The binder, an antibody Fv, covers a patch of strands and loops on the AIDA autotransporter of Salmonella enterica, where acidic side chains lie near an isoleucine and a loop methionine. All structures and binding outcomes here come from prediction, not measurement.

Target: MTKEGDGTLILSNTANDYGNTNINGGTLSANDAAALGSGDVAIAENAKLELGQGTLDNNVTGGGQIIKSGSGDLIVTGDNTYSGGTTITGGMLTADHADSLGTGAIANNGVLQVGEGELENTLSGSGSLVKTGMGELTLSGDNTYSGRHHHCRWCADCR

Starting design: VH: EVQLVESGGGLVQPGGSLRLSCAASGFDIDEHRMHWVRQAPGKGLEWVASIRTSRGSISYADSVKGRFTISADTSKNTAYLQMNSLRAEDTAVYYCARESREVVNGTLAYLLGYWGQGTLVTVSS VL: DIQMTQSPSSLSASVGDRVTITCRASQSIYNYLAWYQQKPGKAPKLLIYSASTLQSGVPSRFSGSRSGTDFTLTISSLQPEDFATYYCQQTLNSPLTFGQGTKVEIK

Predicted complex (target, then binder):
């Protein structure tokens, strides 16, 4: 599936089972990540993927960003390399590993849960960061984060 | 069918070494975090170490850091625990366990759903 | 490190009894708690994860609940095969930690 143009395309059918998704412009929005099918997701620079809830186990690449919107719960589990950043406007985003959050800055105004790894991303916003899972989490990025750190195991600068 | 089989336990003097093996079948070891958990005779469970090869993650309990080394050989589908500088307090049954991840209420739950039979390590002079 | 304090250390009960075992975390662990059953000479068996989710194949007489940092395993009607030692484990953070165990014995 390919999204073109500067507008917003909304996917609402969670029974989709198509291959790869290319977001070449504007915003592709889905309340549930299941609407994206099973293939890889490529987000072009300045394009956006907006998700509300569900499990994103697709691998996400490209120069664009992911927006977690709404009050729902989103899980990301892929090995993701997108570089345009992550914006959490509300609800909960759970990353199995820090590498599921790509390489760009994270603006968190909801709850960000991270299972393990090295979170090198720049963190900002007023939301909460929570460590979950049986691995270790290290925070090493620069941050202007005004939220609370909960159960962060280590970095030298982590509370 | 998922199975874990530990081996390599035995009797060793203090200061000695042993290498434990955990042979896995029914799944690929590189897809799951593997754990070693020990139980001293008549005592409770104590977590020892874990390895997640796909992410390059290794962790140890403080009581074994610097003395024990966890590793895995994905071509043999086997995890290992190299135990050096053994002490009497290391005497225990050593279990290998596989971590699973489940989606529960919109988040991830982590659990040890599969365990081996255990292998006994006795450290005495 | 997160300490798990389990009580009682042992109890005696009859077949058909309702049994309650408690586990307290030294800090908030949300719902990241598992319960295990262990019979003599056997490996632990997972009963409950995420505080209240029953593992596949575990009888419905087992249940788990949470109130703050206090967690409870309940056996609604004890059966002969339920005489064992029970452990809680926090699954929030490394190092992983277990309760000291509760031995359930036949009265």
């Amino acid at each position: 599936m390919t999204k073109e143009g500067d507008g917003t395309l909304i996917l609402s059918n969670t029974a989709n089972d198509y291959g790869n998704t290319n977001i070449n412009g504007g915003t592709l929005s889905a309340n549930d990540a299941a609407a994206l099918g099973s293939g890889d997701v490529a987000i072009a620079e300045n394009a956006k993927l907006e998700l509300g809830q569900g499990t994103l186990d697709n691998n996400v690449t490209g120069g664009g960003q992911i927006i977690k919107s709404g009050s729902g719960d989103l899980i990301v589990t892929g090995d993701n390399t997108y570089s345009g950043g992550t914006t959490i406007t509300g609800g909960m985003l759970t990353a199995d590993h820090a590498d599921s959050l790509g390489t760009g800055a994270i603006a968190n105004n909801g709850v960000l849960q991270v299972g393990e790894g090295e979170l090198e991303n720049t963190l900002s916003g007023s939301g909460s960061l929570v460590k979950t899972g049986m691995g270790e989490l290290t925070l090493s990025g620069d941050n202007t984060y005004s939220g609370r750190h909960h159960h962060c195991r280590w970095c030298a600068d982590c509370r | 069918e998922v199975q874990l089989v530990e081996s390599g336990g035995g009797l060793v003097q203090p200061g000695g070494s042993l290498r434990l093996s955990c042979a896995a079948s029914g799944f690929d070891i590189d897809e799951h975090r593997m754990h070693w958990v020990r139980q001293a005779p008549g005592k409770g469970l104590e977590w020892v170490a874990s390895i997640r090869t796909s992410r390059g993650s290794i962790s140890y309990a403080d009581s074994v850091k610097g003395r024990f080394t966890i590793s895995a050989d994905t071509s043999k589908n086997t995890a290992y625990l190299q135990m050096n500088s053994l002490r009497a307090e290391d005497t225990a049954v050593y279990y290998c366990a596989r971590e699973s991840r489940e989606v529960v209420n919109g988040t991830l739950a982590y659990l040890l759903g599969y365990w081996g039979q255990g292998t006994l390590v006795t450290v005495s002079s | 490190d997160i300490q798990m304090t389990q009580s009682p250390s042992s109890l005696s009960a009859s077949v058909g009894d309702r049994v309650t075992i408690t586990c307290r975390a030294s800090q908030s662990i949300y719902n990241y708690l598992a319960w295990y059953q262990q019979k003599p000479g056997k490996a632990p068996k997972l009963l409950i994860y995420s505080a209240s989710t029953l593992q596949s194949g575990v009888p419905s007489r087992f249940s788990g609940s949470r109130s703050g940092t206090d967690f409870t395993l309940t056996i609604s009607s004890l059966q002969p095969e339920d005489f064992a030692t029970y452990y809680c484990q926090q699954t929030l953070n490394s190092p992983l930690t277990f309760g000291q165990g509760t031995k359930v014995e036949i009265k």

Residues are numbered sequentially along each chain.

## Variant 1

Heavy-chain Leu108 to Tyr replaces a CDR-H3 residue resting against target Ile75, Thr94 and Asp96. The predicted verdict is an impaired binder. Tyrosine keeps the first two contacts, but neighbouring hydrogen bonds to target Thr94 and Asp96 disappear, suggesting that the ring displaces the loop.

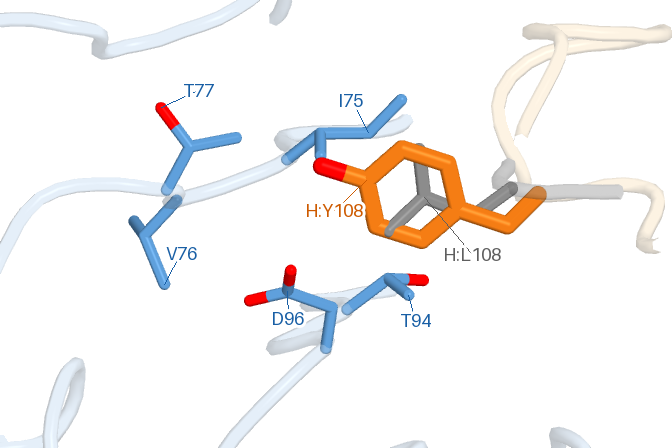
Heavy-chain Leu108 (gray) to Tyr (orange), with target Ile75, Thr94 and Asp96 (blue). Here and below, any dashes link polar atoms that lie close in one sampled model; the discussion ignores those that don't recur across predictions.

## Variant 2

Heavy-chain Leu111 to Val and light-chain Pro95 to Lys alter residues that graze target Met134 and Arg153, respectively. Modelled association seems to deteriorate. Valine remains marginal and lysine finds no stable partner, so the contacts leave the decline unexplained.

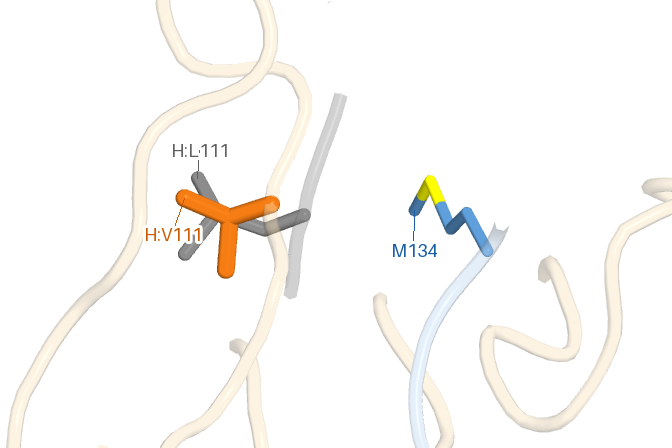
Heavy-chain Leu111 to Val, with target Met134.

## Variant 3

Heavy-chain Leu108 to Ala shortens the side chain covering target Ile75, Thr94 and Asp96. Taken alone, this variant is predicted to bind far less tightly than the running best. No reliable binding geometry emerges. Since tyrosine also fares poorly, the site probably suits a leucine-sized aliphatic group.

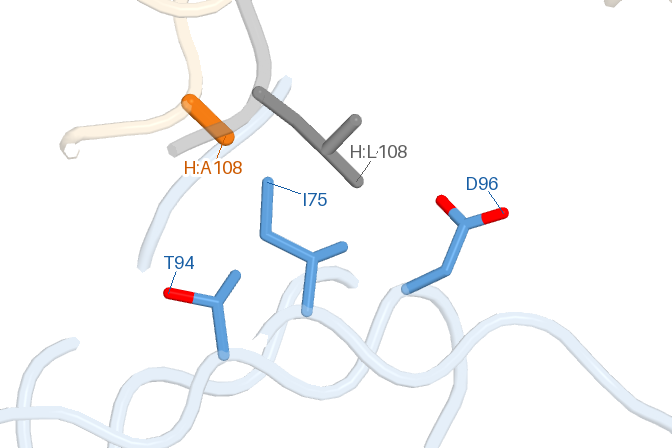
Heavy-chain Leu108 to Ala, with target Ile75, Thr94 and Asp96.

## Variant 4

Light-chain Leu92 to Gln changes a CDR-L3 residue that touches target Thr132 and His151 and pairs backbones with Gly133. The mutation is a predicted improvement and is carried forward. Glutamine keeps the pairing and hydrogen-bonds to the target Lys131 backbone, while light-chain Thr91 also bonds to target Gly133. An amide plausibly suits this exposed backbone better than a hydrocarbon.

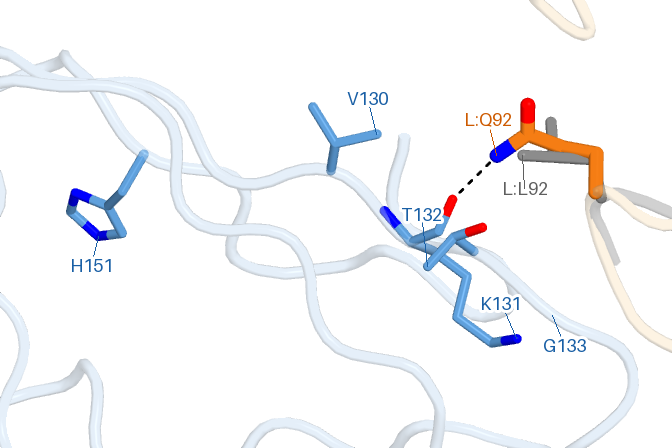
Light-chain Leu92 to Gln, with target Lys131, Thr132, Gly133 and His151.

## Variant 5

Heavy-chain Thr53 to Arg lengthens a CDR-H2 residue with no persistent target contact. The computed verdict is an equivalent binder, and the running best stands. Arginine likewise engages nothing consistently.

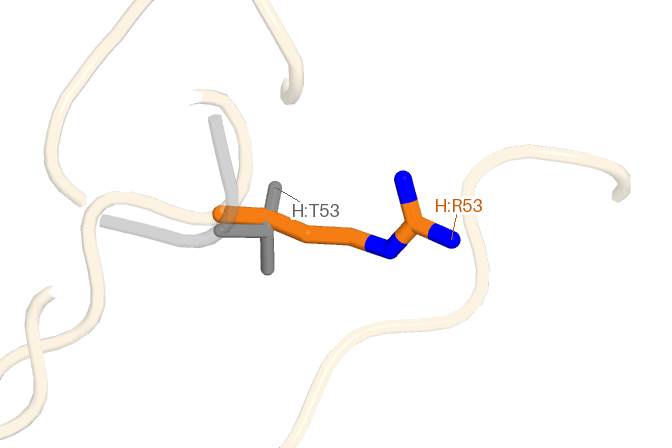
Heavy-chain Thr53 to Arg, with no target residue near enough to draw.

## Variant 6

Light-chain Tyr32 to Gln accompanies light-chain Asn93 to Asp. The tyrosine hydrogen-bonds to target Gln113 and touches Thr132; the asparagine bonds to target Lys131 and Gly133. Predicted association improves, and both mutations are kept. Glutamine hydrogen-bonds to target Thr132, and aspartate adds salt bridges to target Lys131 and Arg153. Charge complementarity probably helps, although neither mutation is tested alone.

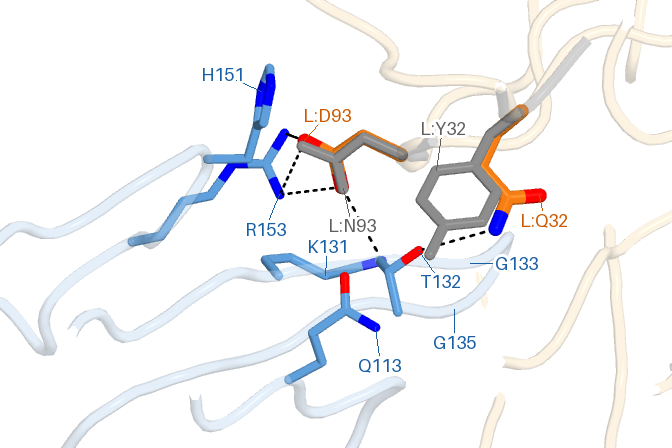
Light-chain Asn93 to Asp and Tyr32 to Gln, with target Lys131, Thr132 and Arg153.

## Variant 7

Heavy-chain Arg55 to Lys accompanies heavy-chain Val103 to Ile. The arginine reaches target Asp79, Asp96, His97 and the Thr77–Gly78 backbone; the valine touches target Ile75. In the model, this variant may well bind as tightly as the running best, which stands. Lysine retains target His97 and pairs with Asp99, while isoleucine adds target Thr55, perhaps offsetting the lost bonds.

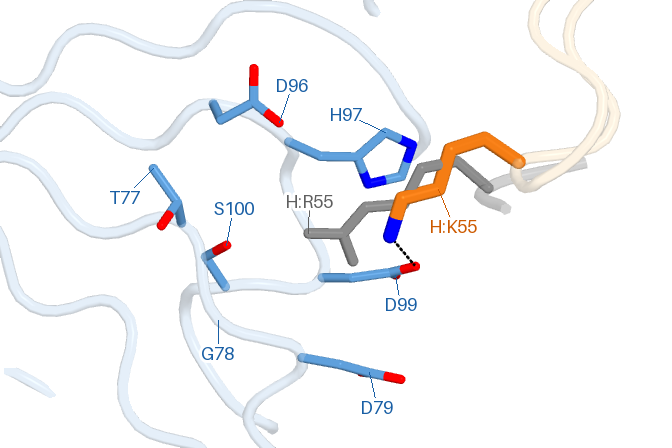
Heavy-chain Arg55 to Lys, with target Asp79, Asp96, His97 and Asp99.

## Variant 8

Heavy-chain Thr53 to Arg returns with light-chain Thr91 to Gly, Ser94 to Thr and Leu96 to Ala. Light-chain Thr91 and Leu96 touch target Met134, and the serine backbone bonds to target Arg153. The set is a predicted improvement and enters the running best. The new threonine adds packing against target Gly135 and Glu136. Glycine releases target Met134 but keeps a backbone bond to Gly133, and alanine still touches the methionine. Arginine again lacks a partner, so a better CDR-L3 fit is the likelier cause.

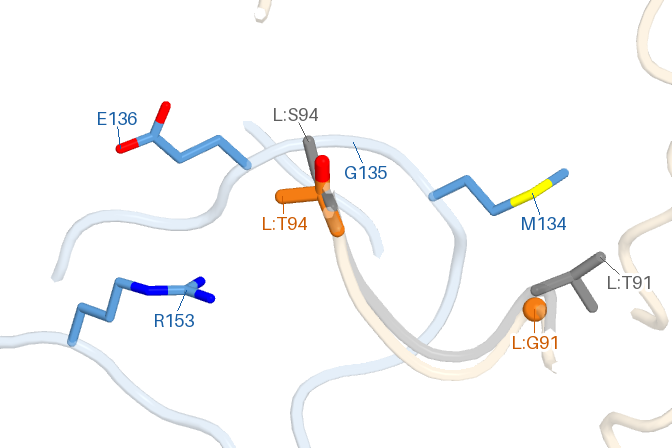
Light-chain Ser94 to Thr and Thr91 to Gly, with target Met134, Gly135, Glu136 and Arg153.

## Variant 9

Heavy-chain Arg33 to His, Arg101 to Trp and Leu108 to His join light-chain Thr94 to Trp. The arginines form salt bridges with target Glu116 and Asp96, the leucine covers target Ile75, and the threonine meets target Gly135 and Glu136. The predicted verdict is a severely impaired binder. The complex cannot be modelled confidently, plausibly because charge pairs vanish as bulky rings arrive.

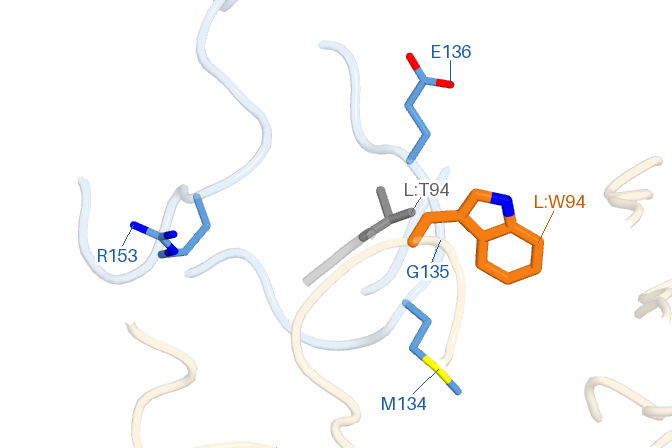
Light-chain Thr94 to Trp, with target Gly135, Glu136 and Arg153.

## Variant 10

Heavy-chain Ser50 to Asn enlarges a residue that only brushes target Met134. Modelled association seems to hold, and the mutation is not retained. Asparagine hydrogen-bonds to the methionine backbone, perhaps only repaying the cost of desolvating its amide.

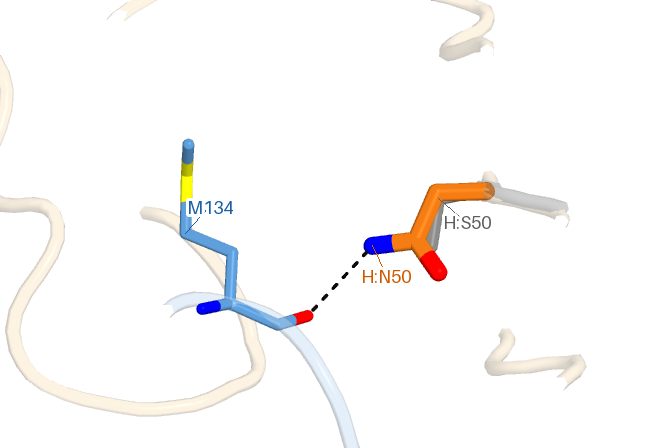
Heavy-chain Ser50 to Asn, with target Met134.

## Variant 11

Heavy-chain Val103 to Asp and Leu111 to Phe join light-chain Gln32 to Phe and Asp93 to Glu. In order, the original residues touch target Ile75, graze Met134, bond to Thr132, and bridge Lys131 and Arg153. This variant is expected to bind far less tightly than the running best. Glutamate forms neither salt bridge, the glutamine's hydrogen bond disappears, and the new aspartate lies against hydrophobic target Ile75. Each may contribute.

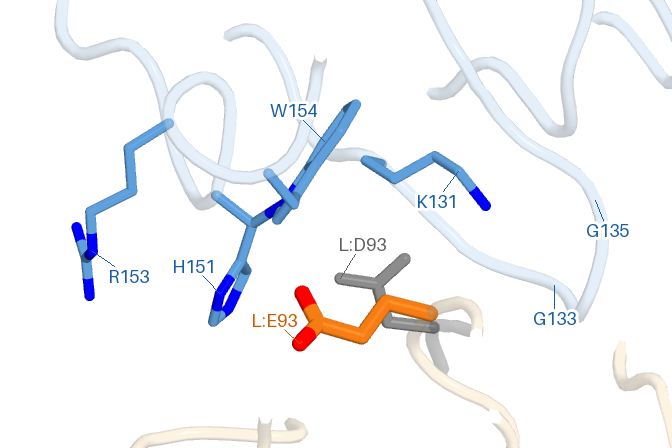
Light-chain Asp93 to Glu, with target Lys131, Gly133 and Arg153.

## Variant 12

The heavy-chain mutations are Arg55 to Lys, Arg101 to Lys, Asn105 to Asp and Thr107 to Ile. In order, the original residues contact target Thr77 and His97, pair with Asp96, skim Asp73, and hydrogen-bond to Thr94 and Gln113. The predicted result is a wash, and none is kept. Both lysines find target carboxylates, and isoleucine trades hydrogen bonds for packing against target Met92, apparently leaving gains and losses balanced.

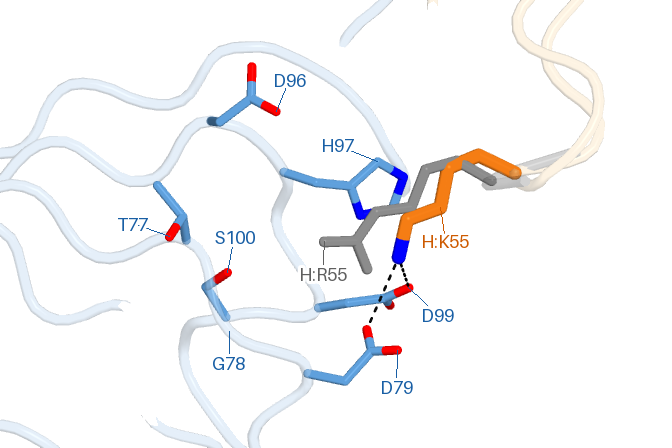
Heavy-chain Arg55 to Lys, with target Asp79, His97 and Asp99.

## Variant 13

Heavy-chain Tyr110 to Met and Leu111 to Asp join light-chain Tyr30 to Leu and Gln89 to Val. The heavy-chain tyrosine covers target Thr132 and Gly133, the light-chain tyrosine meets target Val130, and the others graze target Met134. The computed verdict is a greatly impaired binder. The new methionine touches target Gly133 and Met134, but the other replacements make little contact. Light-chain Gly91 and Asp93 lose their backbone bonds to target Gly133, suggesting that CDR-L3 is unseated.

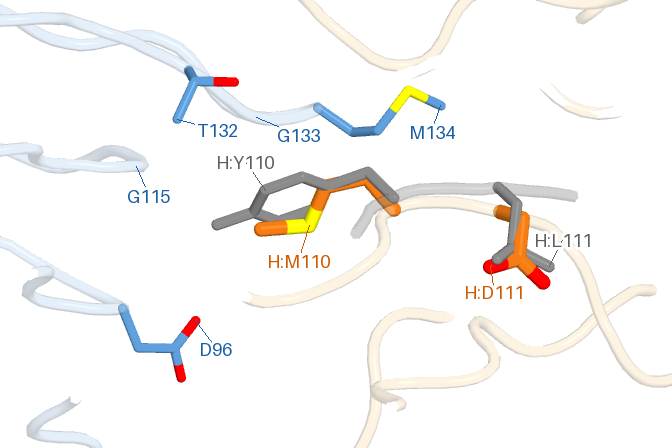
Heavy-chain Tyr110 to Met and Leu111 to Asp, with target Thr132, Gly133 and Met134.

## Variant 14

The heavy-chain mutations are Ser57 to Thr, Leu108 to Arg, Tyr110 to Pro and Leu112 to Phe, at residues whose respective target partners include Glu116, Ile75, Gly133 and Met134. Predicted association deteriorates sharply. The new arginine pairs with target Asp96, but heavy-chain Arg101 loses that bridge, and light-chain Asp93 loses its bond to target Gly133. Competition between the arginines and loop distortion by proline are possible causes.

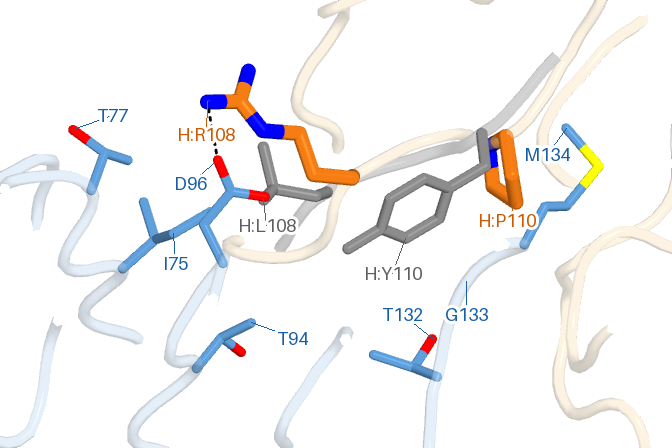
Heavy-chain Leu108 to Arg and Tyr110 to Pro, with target Ile75, Asp96, Gly133 and Met134.

## Variant 15

Heavy-chain Thr107 to Arg joins light-chain Gln92 to Ala, Asp93 to Asn and Thr94 to Gln. The heavy-chain threonine bonds to target Thr94 and Gln113; the light-chain trio grips the target's Lys131–Glu136 segment and Arg153. By prediction, this variant may well bind less tightly than the running best. Arginine pairs with target Asp73, but alanine scarcely reaches the target and asparagine cannot form salt bridges. These losses probably outweigh the gain.

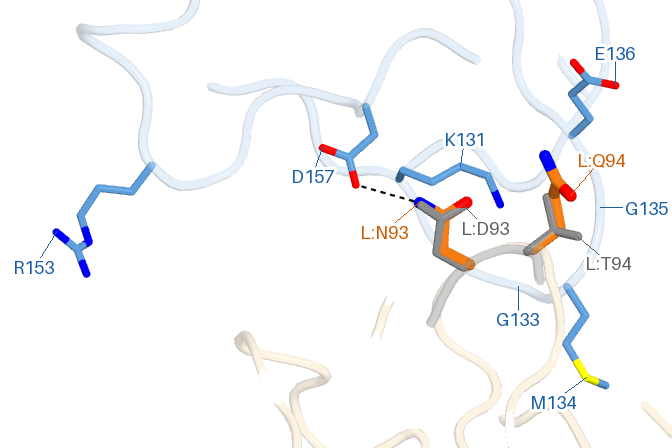
Light-chain Asp93 to Asn and Thr94 to Gln, with target Lys131, Glu136 and Arg153.

## Variant 16

Heavy-chain Gly106 to Ile adds bulk where glycine skims target Asp73, Ile75 and Met92. The mutation is a predicted setback. Isoleucine meets target Gly54 and Asp73, while heavy-chain Thr107 loses its hydrogen bonds to target Thr94 and Gln113, suggesting that the branched side chain shifts the loop.

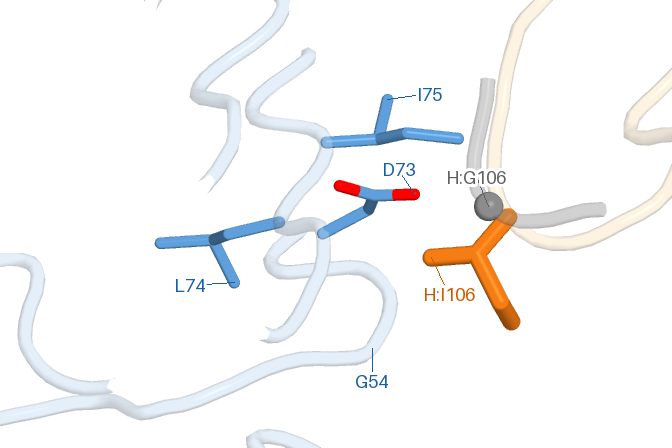
Heavy-chain Gly106 to Ile, with target Gly54, Asp73 and Ile75.

## Variant 17

Heavy-chain Arg55 to Met accompanies light-chain Gly91 to His. The arginine touches target His97 and bonds to the Thr77 backbone; the glycine bonds to target Gly133. The predicted verdict is an impaired binder. Methionine retains only target His97, while the new histidine keeps the backbone bond and touches target Met134. Lost charge near an acidic patch, or crowding by histidine, could be responsible.

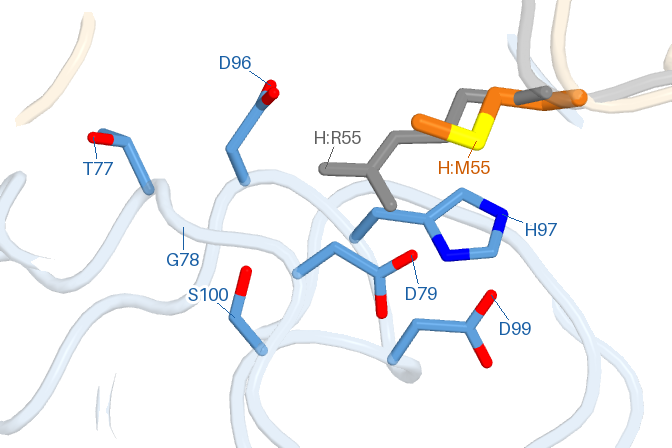
Heavy-chain Arg55 to Met, with target Thr77, Asp96 and His97.

## Final design and target preferences

Variant 8 is the overall best, with predicted binding far better than that of the starting design. It carries heavy-chain Thr53 to Arg and light-chain Tyr32 to Gln, Thr91 to Gly, Leu92 to Gln, Asn93 to Asp, Ser94 to Thr and Leu96 to Ala.

Final design: VH: EVQLVESGGGLVQPGGSLRLSCAASGFDIDEHRMHWVRQAPGKGLEWVASIRRSRGSISYADSVKGRFTISADTSKNTAYLQMNSLRAEDTAVYYCARESREVVNGTLAYLLGYWGQGTLVTVSS VL: DIQMTQSPSSLSASVGDRVTITCRASQSIYNQLAWYQQKPGKAPKLLIYSASTLQSGVPSRFSGSRSGTDFTLTISSLQPEDFATYYCQQGQDTPATFGQGTKVEIK

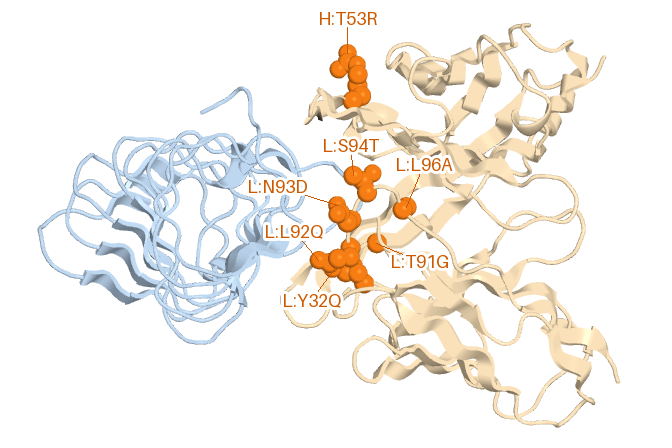
The final complex, with the target pale blue, the binder pale orange and mutated side chains as orange spheres.

The predictions favor a polar light-chain surface whose backbone pairs with target Gly133. Light-chain Gln92, bonding to the target Lys131 backbone, has the clearest support. Light-chain Asp93 between target Lys131 and Arg153 is favored within a combination, as are light-chain Gln32, Thr94 and small residues at 91 and 96.

On the heavy-chain side, they favor leucine at 108 over target Ile75 and glycine at 106. Combined mutations suggest keeping positive charges at heavy-chain 33, 55 and 101, facing the target's acidic patch, and tyrosine at heavy-chain 110. Heavy-chain Arg52 bridges target Asp96 and Glu116 but is never varied.

The predictions argue against resizing heavy-chain Leu108 or adding bulk at heavy-chain 106, and against combinations that break the salt bridges or backbone bonds of CDR-L3, even when new contacts appear elsewhere.